# Mutating a minibinder against a DUF402 domain-containing protein

The target is a DUF402 domain-containing protein from Actinomycetes.

Target sequence: MSDRRWRPGETVVERFHRPDGSIGQIHPLRVLEDDGRVLLAWLPAGTPIVGSRLADGRLMRDAPLEQRFRIPRVPVADSWHGASTLRRIPEDEWSSVWWFFDLEGRFKNWYVNLEIPLGRTPGAVDRIDGVLDVVVERDGSWRWDDEDEAEAALEVGRLTLDQFDRLRAEGERIGALAERGAYPFDGTGTDFRPDAGWPAPELPAELSPRSGGGSAPARR

Starting binder sequence: MTNQERLDAARERLAANPDGVSRAMLLLLAMAHTAIEAGDPKWASEVLAGLEKSIDEDDAKRQ

A model of the two together, with the target as the first chain:
């Protein structure tokens, strides 16, 4: 793990790696708190990002499931769509927890992005996107999201069985927290308001290289 | 065209239309450069495709 610790008000990026090691998306974040292991950060709606499109130009959600993992994807200039997010991104957990806020700033629900942590570089936190996700509602009920996409990713080899099993186990751990109303689902952060003096974070013109290799992890 | 030629052409397109340049496009340009230097032609080609698409979409808005 890096000893890097970011200060409140800094801009860092979250880089989402595909399982094959390529970079899929890059989101600029406003740092709120960071103890060197857990980053708490903010991404407002409308913020310019590096998003992802199918190589034929469609958004992934606009393609039938059977095509989403068979057509190559490319990184593109895009905007973060309609829900601002507070994000808790731990270096030692296979998930990050996102609080979604509507355009009026009201807390809606949590979204739990299942991810494989890859550590930090100056200005960046790196995660492998796990495809599989969990939605947690205000009342603590929870459900899997994108299970059919995760199964499709497994079938085409974008996820290994070991990765799928470990991501599923992390989602079950999160679900158990939600059922008990345990942190982070205990109401902490649901009344968050960004500092009015903080501008939206901006993408940098370039990034430091990721430490370690840029290829997909070796299989055993 | 080689990936280096594509990168050079993208630089020229951005320079010719500075009002259409976004931070995301600059980052994609830097990523493509890094991929070429690292000897990763498949990734370089994918990043260049995304950059070219982003520039094309901005050009279309200005028409």
């Amino acid at each position: 793990m890096s000893d890097r610790r970011w200060r409140p008000g800094e801009t860092v990026v979250e880089r989402f790696h595909r399982p094959d090691g390529s970079i899929g998306q890059i989101h600029p974040l406003r740092v709120l708190e960071d103890d060197g292991r857990v980053l708490l950060a903010w991404l407002p709606a409308g913020t310019p990002i590096v998003g992802s499109r199918l190589a034929d130009g469609r958004l992934m959600r606009d393609a039938p499931l059977e095509q989403r993992f068979r057509i190559p994807r490319v990184p593109v200039a895009d905007s973060w769509h309609g829900a601002s997010t507070l994000r808790r991104i731990p270096e030692d957990e296979w998930s990050s927890v996102w609080w979604f806020f509507d355009l009026e700033g009201r807390f809606k629900n949590w979204y739990v992005n299942l991810e494989i942590p890859l550590g930090r570089t100056p200005g960046a936190v790196d995660r492998i996107d796990g495809v599989l996700d969990v939605v947690v509602e205000r009342d603590g009920s929870w459900r899997w999201d994108d299970e059919d996409e995760a199964e499709a990713a497994l079938e085409v080899g974008r996820l290994t069985l070991d990765q799928f099993d470990r991501l599923r186990a992390e989602g079950e751990r999160i679900g158990a927290l939600a059922e008990r109303g345990a942190y982070p689902f205990d109401g902490t952060g649901t009344d968050f308001r960004p500092d009015a003096g903080w501008p939206a974070p901006e993408l940098p013109a370039e990034l430091s290289p990721r430490s370690g290799g840029g290829s997909a992890p070796a299989r055993r | 065209m080689t990936n280096q030629e594509r990168l050079d052409a993208a630089r020229e397109r951005l320079a010719a239309n500075p009002d259409g340049v976004s931070r995301a496009m600059l980052l994609l340009l830097a990523m493509a450069h890094t991929a070429i230097e690292a000897g990763d032609p498949k990734w370089a080609s994918e990043v260049l495709a995304g950059l070219e698409k982003s520039i094309d979409e901005d050009d279309a808005k200005r028409q």

All structures and binding effects described here come from computation rather than experiment.

## Trial 1: L26K/L27A/E46A

With L26K/L27A/E46A, the binder is far superior by the score to the starting design and becomes the template, the design on which further mutations are made.

In binder helix 2, Leu26 grazes target Ala205, whereas Lys26 has no stable partner. Leu27 rests against target Leu203, Glu206 and Leu207, and Ala27 keeps only Leu203. In helix 3, replacing Glu46 trades a salt bridge with target Arg18 for faint contact with Val74 and Pro75.

Meanwhile, binder Leu28 gains target Ala77, and binder Met31 and Val47 gain target Pro75. Smaller side chains may let the helices settle against this target strand, although no single mutation can be credited.

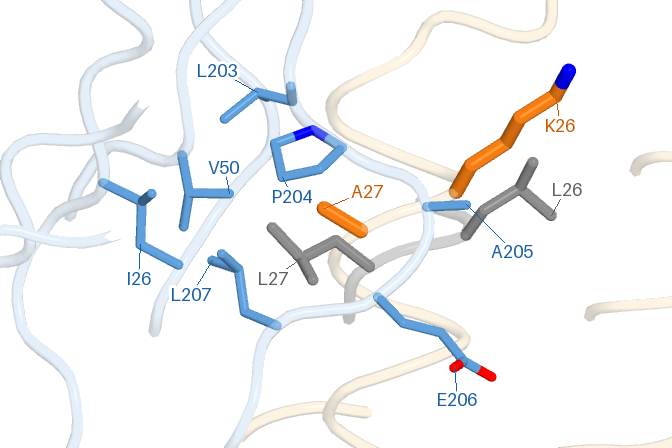
L27A and L26K near target Leu203, Ala205, Glu206 and Leu207, with old side chains gray, new ones orange and target residues blue. Throughout, dashed lines are the polar contacts of just the one model drawn; the text goes by what most predictions agree on, which may be fewer bonds.

## Trial 2: G50W

G50W is far inferior to the template by the score. Gly50, in binder helix 3, lies just within reach of target Val74, Pro75 and Val76. With tryptophan there, the binder cannot be placed reliably. Glycine has no side chain, so it probably allows a close approach that an indole ring would block.

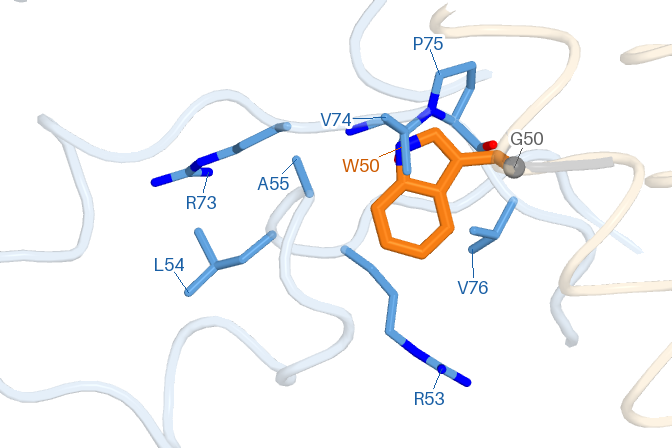
G50W overlaid on the template's pose, beside target Arg53, Val74, Pro75 and Val76.

## Trial 3: M31V/W43F/E57A

By the score, M31V/W43F/E57A is far inferior. In the template, Met31 contacts target Ile23, Ile26 and Pro75, binder Trp43 covers target Ser22, Ile23 and Pro75, and binder Glu57 forms a salt bridge with target Arg53. The variant has no dependable binding mode. Shrinking two hydrophobic side chains and removing a charge pair plausibly takes away too much support, but their shares cannot be separated.

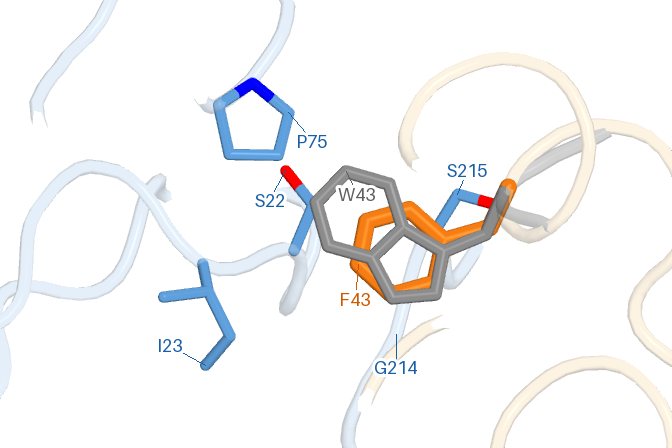
W43F overlaid on the template's pose, near target Ser22, Ile23 and Pro75.

## Trial 4: M25S

The helix 2 mutation M25S proves far inferior by the score. Binder Met25 only brushes target Ala77, yet the serine variant yields no convincing complex. So light a contact does not explain the result. Serine favors helices less than methionine does and may unsettle the binder's own fold.

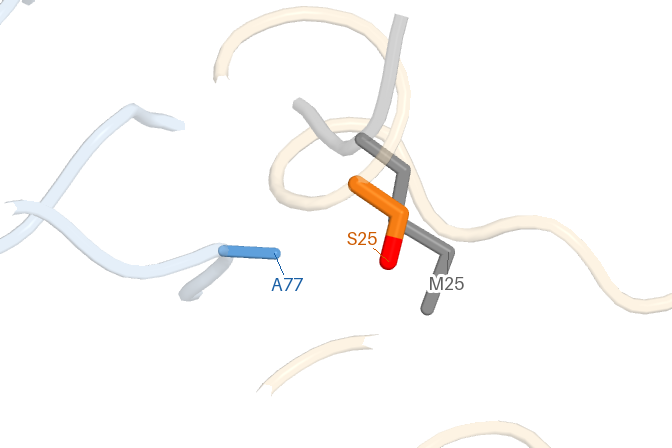
M25S overlaid on the template's pose, with target Ala77.

## Trial 5: S22V/V47L/K53Y

S22V/V47L/K53Y gives a design that is far inferior by the score. Binder loop residue 22 loses its slight contact with target Ala77, while binder Leu47 meets target Pro75 as valine does. Binder Tyr53 lies against target Arg53 and Val76, in place of the lysine's contact with Gly57.

Elsewhere, binder Met31 leaves target Pro75, and binder Glu57 loses its salt bridge to target Arg53. The bulkier residues may be displacing useful neighbors.

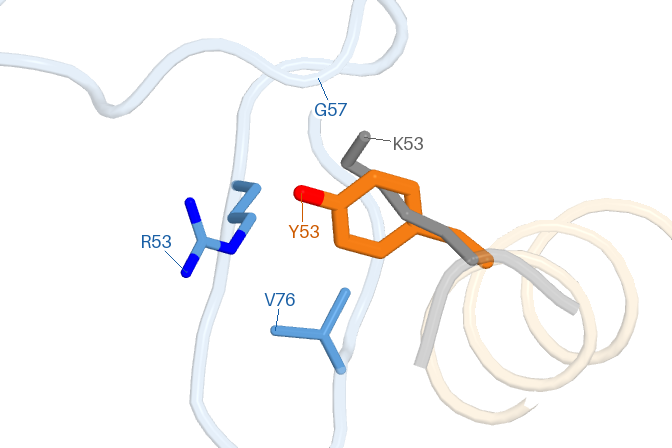
K53Y with target Arg53, Gly57 and Val76.

## Trial 6: M31E/V47A/K53T

The combination M31E/V47A/K53T is far inferior by the score. In the template, Met31 and Val47 share target Pro75, and binder Lys53 reaches target Gly57. The variant's placement is too uncertain to assign contacts. A carboxylate facing nonpolar target Ile23, Ile26 and Pro75 should be costly to bury, though either of the other mutations could also be responsible.

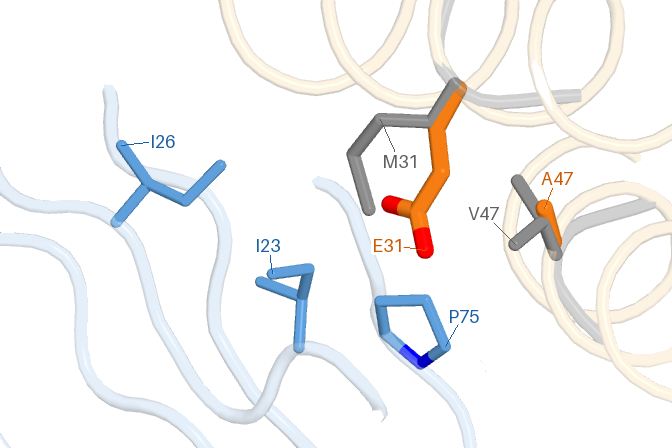
M31E and V47A overlaid on the template's pose, near target Ile23, Ile26 and Pro75.

## Trial 7: A27F/L28T/G50V

Judged by the score, A27F/L28T/G50V is far inferior. The binder adopts a different orientation. Its Phe27 leaves target Leu203 for Leu207 and the patch of Val50, Pro75, Val76 and Ala77 that binder Leu28 occupies in the template. The smaller, polar Thr28 retains only Pro75, and binder Val50 lands on target Ile23, away from the strand it faces as glycine. The ring's new contacts apparently fail to compensate for the lost arrangement.

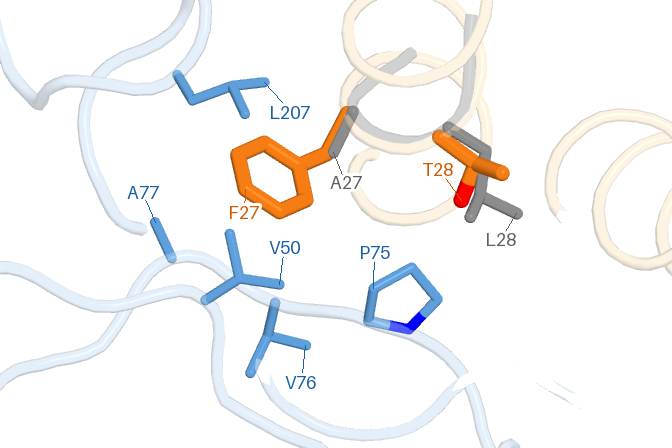
A27F and L28T with the template overlaid on the new pose, near target Val50, Pro75, Val76, Ala77 and Leu207.

## Trial 8: V47A

On its own, V47A is far inferior by the score. Val47 in binder helix 3 presses against target Pro75, and with alanine no reliable complex emerges. The two methyl groups that distinguish valine seem necessary to fill the space beside the proline ring. This mutation could be enough to account for trial 6.

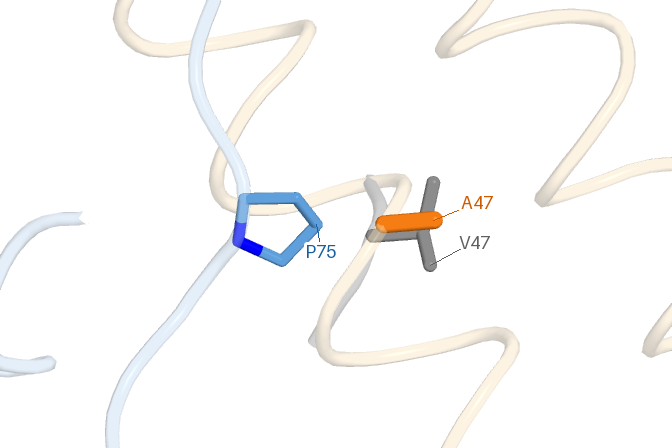
V47A beside target Pro75.

## Trial 9: K53I

K53I is superior by the score and joins L26K/L27A/E46A in the template. Lys53 in binder helix 3 leans on target Gly57, whereas Ile53 lightly touches target Arg53, Ala55, Gly57, Val74 and Val76. A compact hydrophobic side chain may suit the two valines, and removing a positive charge near the target's arginine may also help. Contacts this faint leave the explanation tentative.

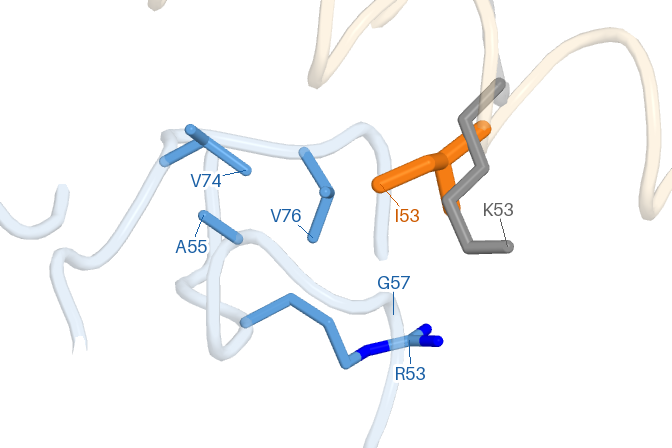
K53I among target Arg53, Ala55, Gly57, Val74 and Val76.

## Trial 10: M31I/A46E/G50A

Against the updated template, M31I/A46E/G50A is far inferior by the score. The binder shifts, and its residue 31 moves from target Ile26 and Pro75 to the fringe of Pro204 and Ala205. Binder Glu46 skims target Ser22, Ile23 and Pro75 without recovering its original salt bridge.

Binder Ala50 contacts target Pro75 more fully than glycine does, but binder Leu28 loses target Pro75 and Val76, and binder Trp43 loses target Ser22. The added methyl may push the helix outward, though this trial does not isolate it.

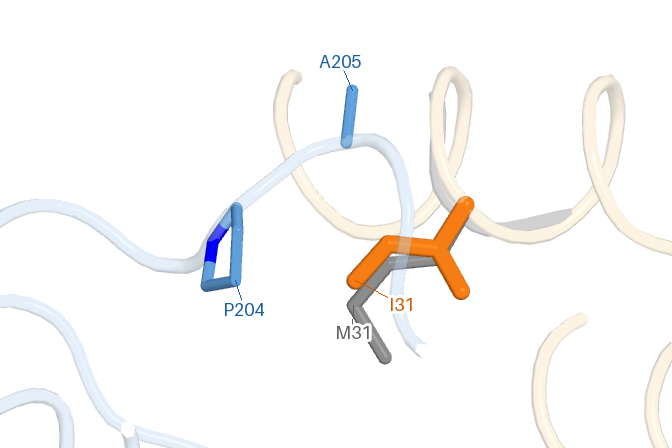
M31I with the template overlaid on the new pose, near target Pro204 and Ala205.

## Trial 11: A38W

A38W is about level with the template by the score and is not retained. Ala38 in binder helix 2 has no persistent target contact, while Trp38 reaches target Pro209, Ala218 and Arg219. These lie toward the target's C terminus, around a stretch rich in glycine and serine. That region is probably mobile, so covering it may contribute little.

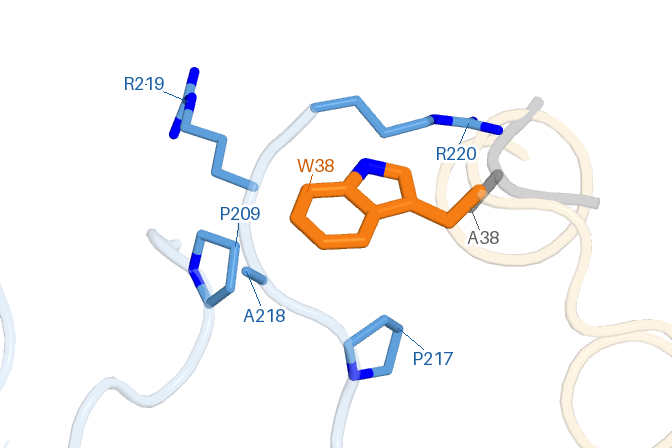
A38W with target Pro209, Ala218 and Arg219.

## Trial 12: M31A

The M31A variant is inferior by the score. Binder Met31 spans target Ile26 and Pro75, whereas Ala31 merely grazes target Leu207. Binder Ala27 also picks up Leu207, but binder Trp43 loses target Ser22. Methionine's long, flexible side chain appears to bridge a hydrophobic gap that alanine cannot.

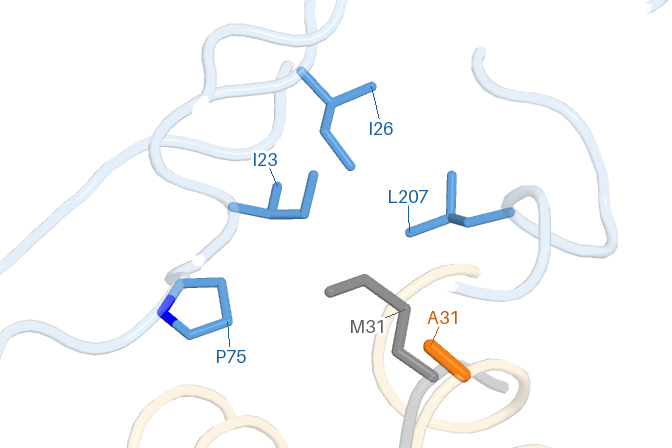
M31A near target Ile23, Ile26, Pro75 and Leu207.

## Trial 13: A30I/A38K/D40I

Introducing A30I/A38K/D40I leaves the design inferior by the score. Binder Ile30 makes fuller contact with target Ala205 than alanine does. Binder positions 38 and 40, previously without stable partners, now brush target Pro209 and Gly214, respectively. However, binder Ala27 loses target Leu203, suggesting that these peripheral gains come at the expense of a more useful fit.

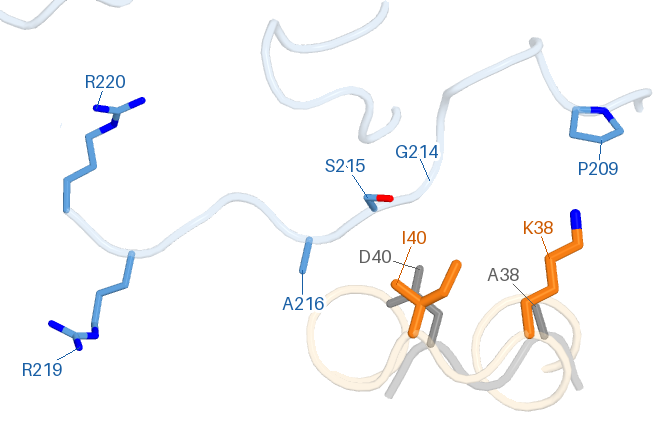
D40I and A38K near target Pro209, Gly214 and Arg219.

## Trial 14: A24F

By the score, A24F is far inferior. Ala24 in binder helix 2 sits directly against target Ala77, and the phenylalanine variant has no well-defined bound position. The likely reason is steric: a space that suits a methyl group may have no room for an aromatic ring.

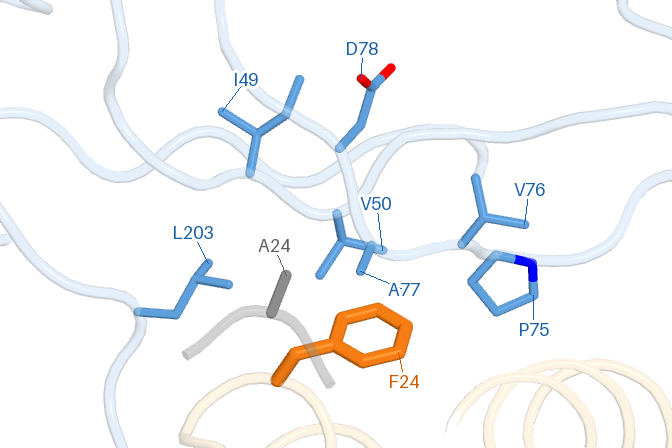
A24F near target Ile49, Val50, Ala77, Asp78 and Leu203.

## Trial 15: L28F

L28F turns out inferior by the score. Binder Leu28 nestles among target Val50, Pro75, Val76 and Ala77, and phenylalanine keeps all but Pro75 as the binder shifts. Binder Ala24 gains target Pro48 and Asp78, binder Met31 exchanges target Pro75 for Leu203, and binder Trp43 loses target Ser22 and Ile23. The ring preserves hydrophobicity, but its shape seems to move the other side chains out of place.

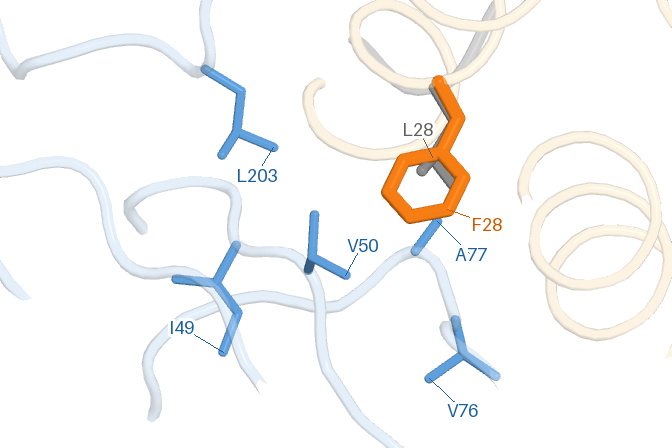
L28F with the template overlaid on the new pose, near target Val50, Val76 and Ala77.

## Trial 16: R23F/G50M/S54K

The R23F/G50M/S54K variant is far inferior by the score. In the template, Arg23 only skirts target Pro48, Glu202 and Leu203, while binder Ser54 rests on target Ala77 and hydrogen-bonds to its backbone. No trustworthy complex is predicted for the variant. Lysine is unlikely to reproduce serine's short-range bond, and methionine at binder position 50 probably crowds the target strand, but the individual effects are unresolved.

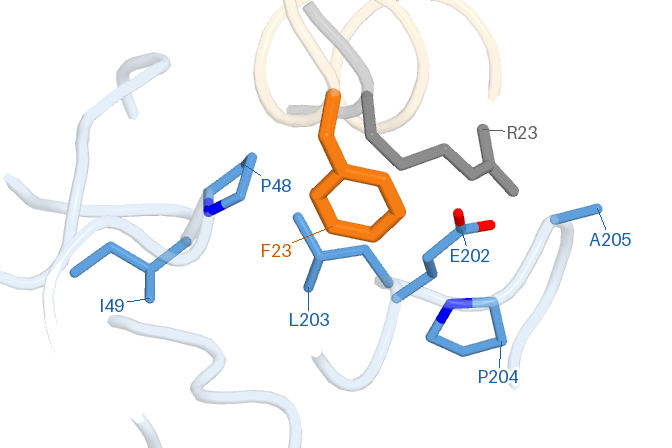
R23F overlaid on the template's pose, near target Pro48, Glu202 and Leu203.

## Trial 17: G50S

With G50S, the binder is far inferior by the score. Where glycine lightly touches the target strand, Ser50 forms a hydrogen bond to the backbone of target Pro75. Yet binder Ser54 loses its bond to target Ala77, and binder Ala27 and Trp43 lose target Leu203 and Ile23, respectively. Together with G50W, this suggests that a side chain here, small or large, disturbs how the helix sits.

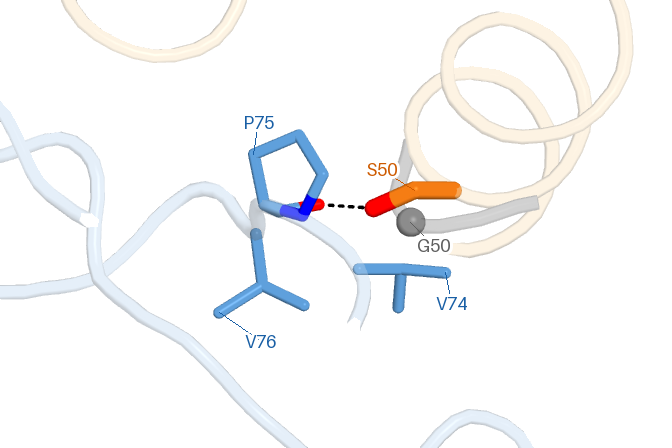
G50S beside target Val74, Pro75 and Val76.

## Trial 18: V47L

V47L is inferior to the template by the score. Both side chains contact target Pro75, but with leucine, binder Met31 loses that proline and binder Trp43 loses target Ser22. Since alanine also does poorly, the position appears to have a narrow size preference, with leucine long enough to disturb its neighbors.

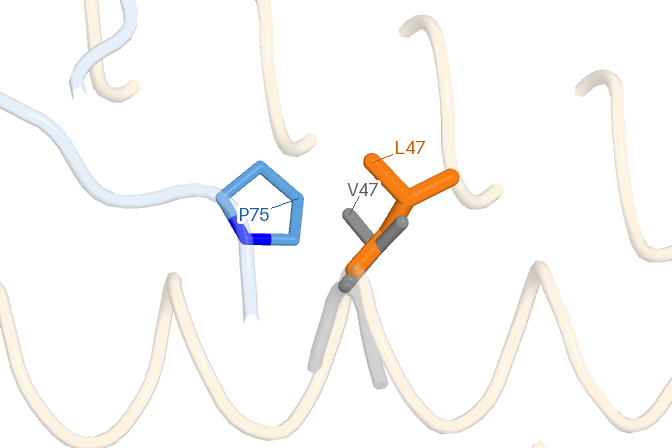
V47L beside target Pro75.

## The resulting design and what the target wants

The best design overall is that of trial 9, carrying L26K/L27A/E46A/K53I. It is far superior to the start by the score, and its interface is predicted with confidence.

Final binder sequence: MTNQERLDAARERLAANPDGVSRAMKALLAMAHTAIEAGDPKWASAVLAGLEISIDEDDAKRQ

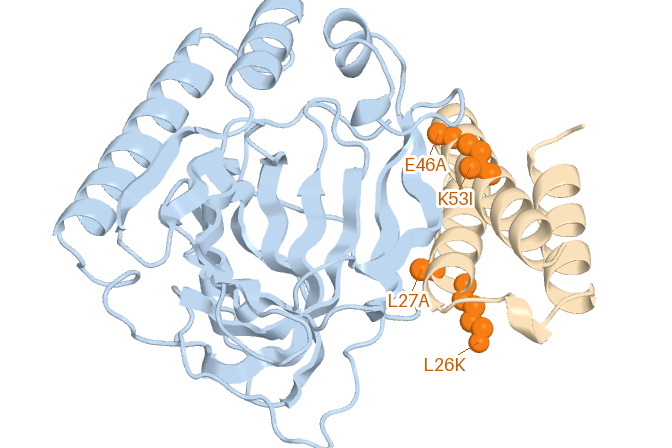
The whole final complex, with the target pale blue, the binder pale orange and the L26K/L27A/E46A/K53I side chains as orange spheres.

The predictions favor two helices fitted closely around target Pro75, Val76 and Ala77. Binder Leu28, Met31 and Val47 carry the hydrophobic center: a medium aliphatic residue at 28, a long flexible one at 31 and a compact branched one at 47. Binder Trp43 extends an aromatic surface to target Ser22 and Ile23. Binder Ser54 offers a small hydrogen-bonding group to the backbone of target Ala77, and binder Glu57 offers a negative charge to target Arg53. These last three positions are mutated only in combinations, so their individual importance is less certain.

The predictions also favor small binder residues where the chains approach closely: glycine at 50, alanine at 24 and, on evidence from combined mutations only, alanine at 27 and 46. Isoleucine is preferred to lysine at 53, and methionine to serine at 25. They argue against adding a side chain at 50, placing an aromatic ring at 24 or 28, trimming 31 or 47 to alanine, or lengthening 47. Extra contacts with the target's C-terminal tail bring no predicted gain in binding, and new contacts that displace the packing around target Pro75 are best avoided.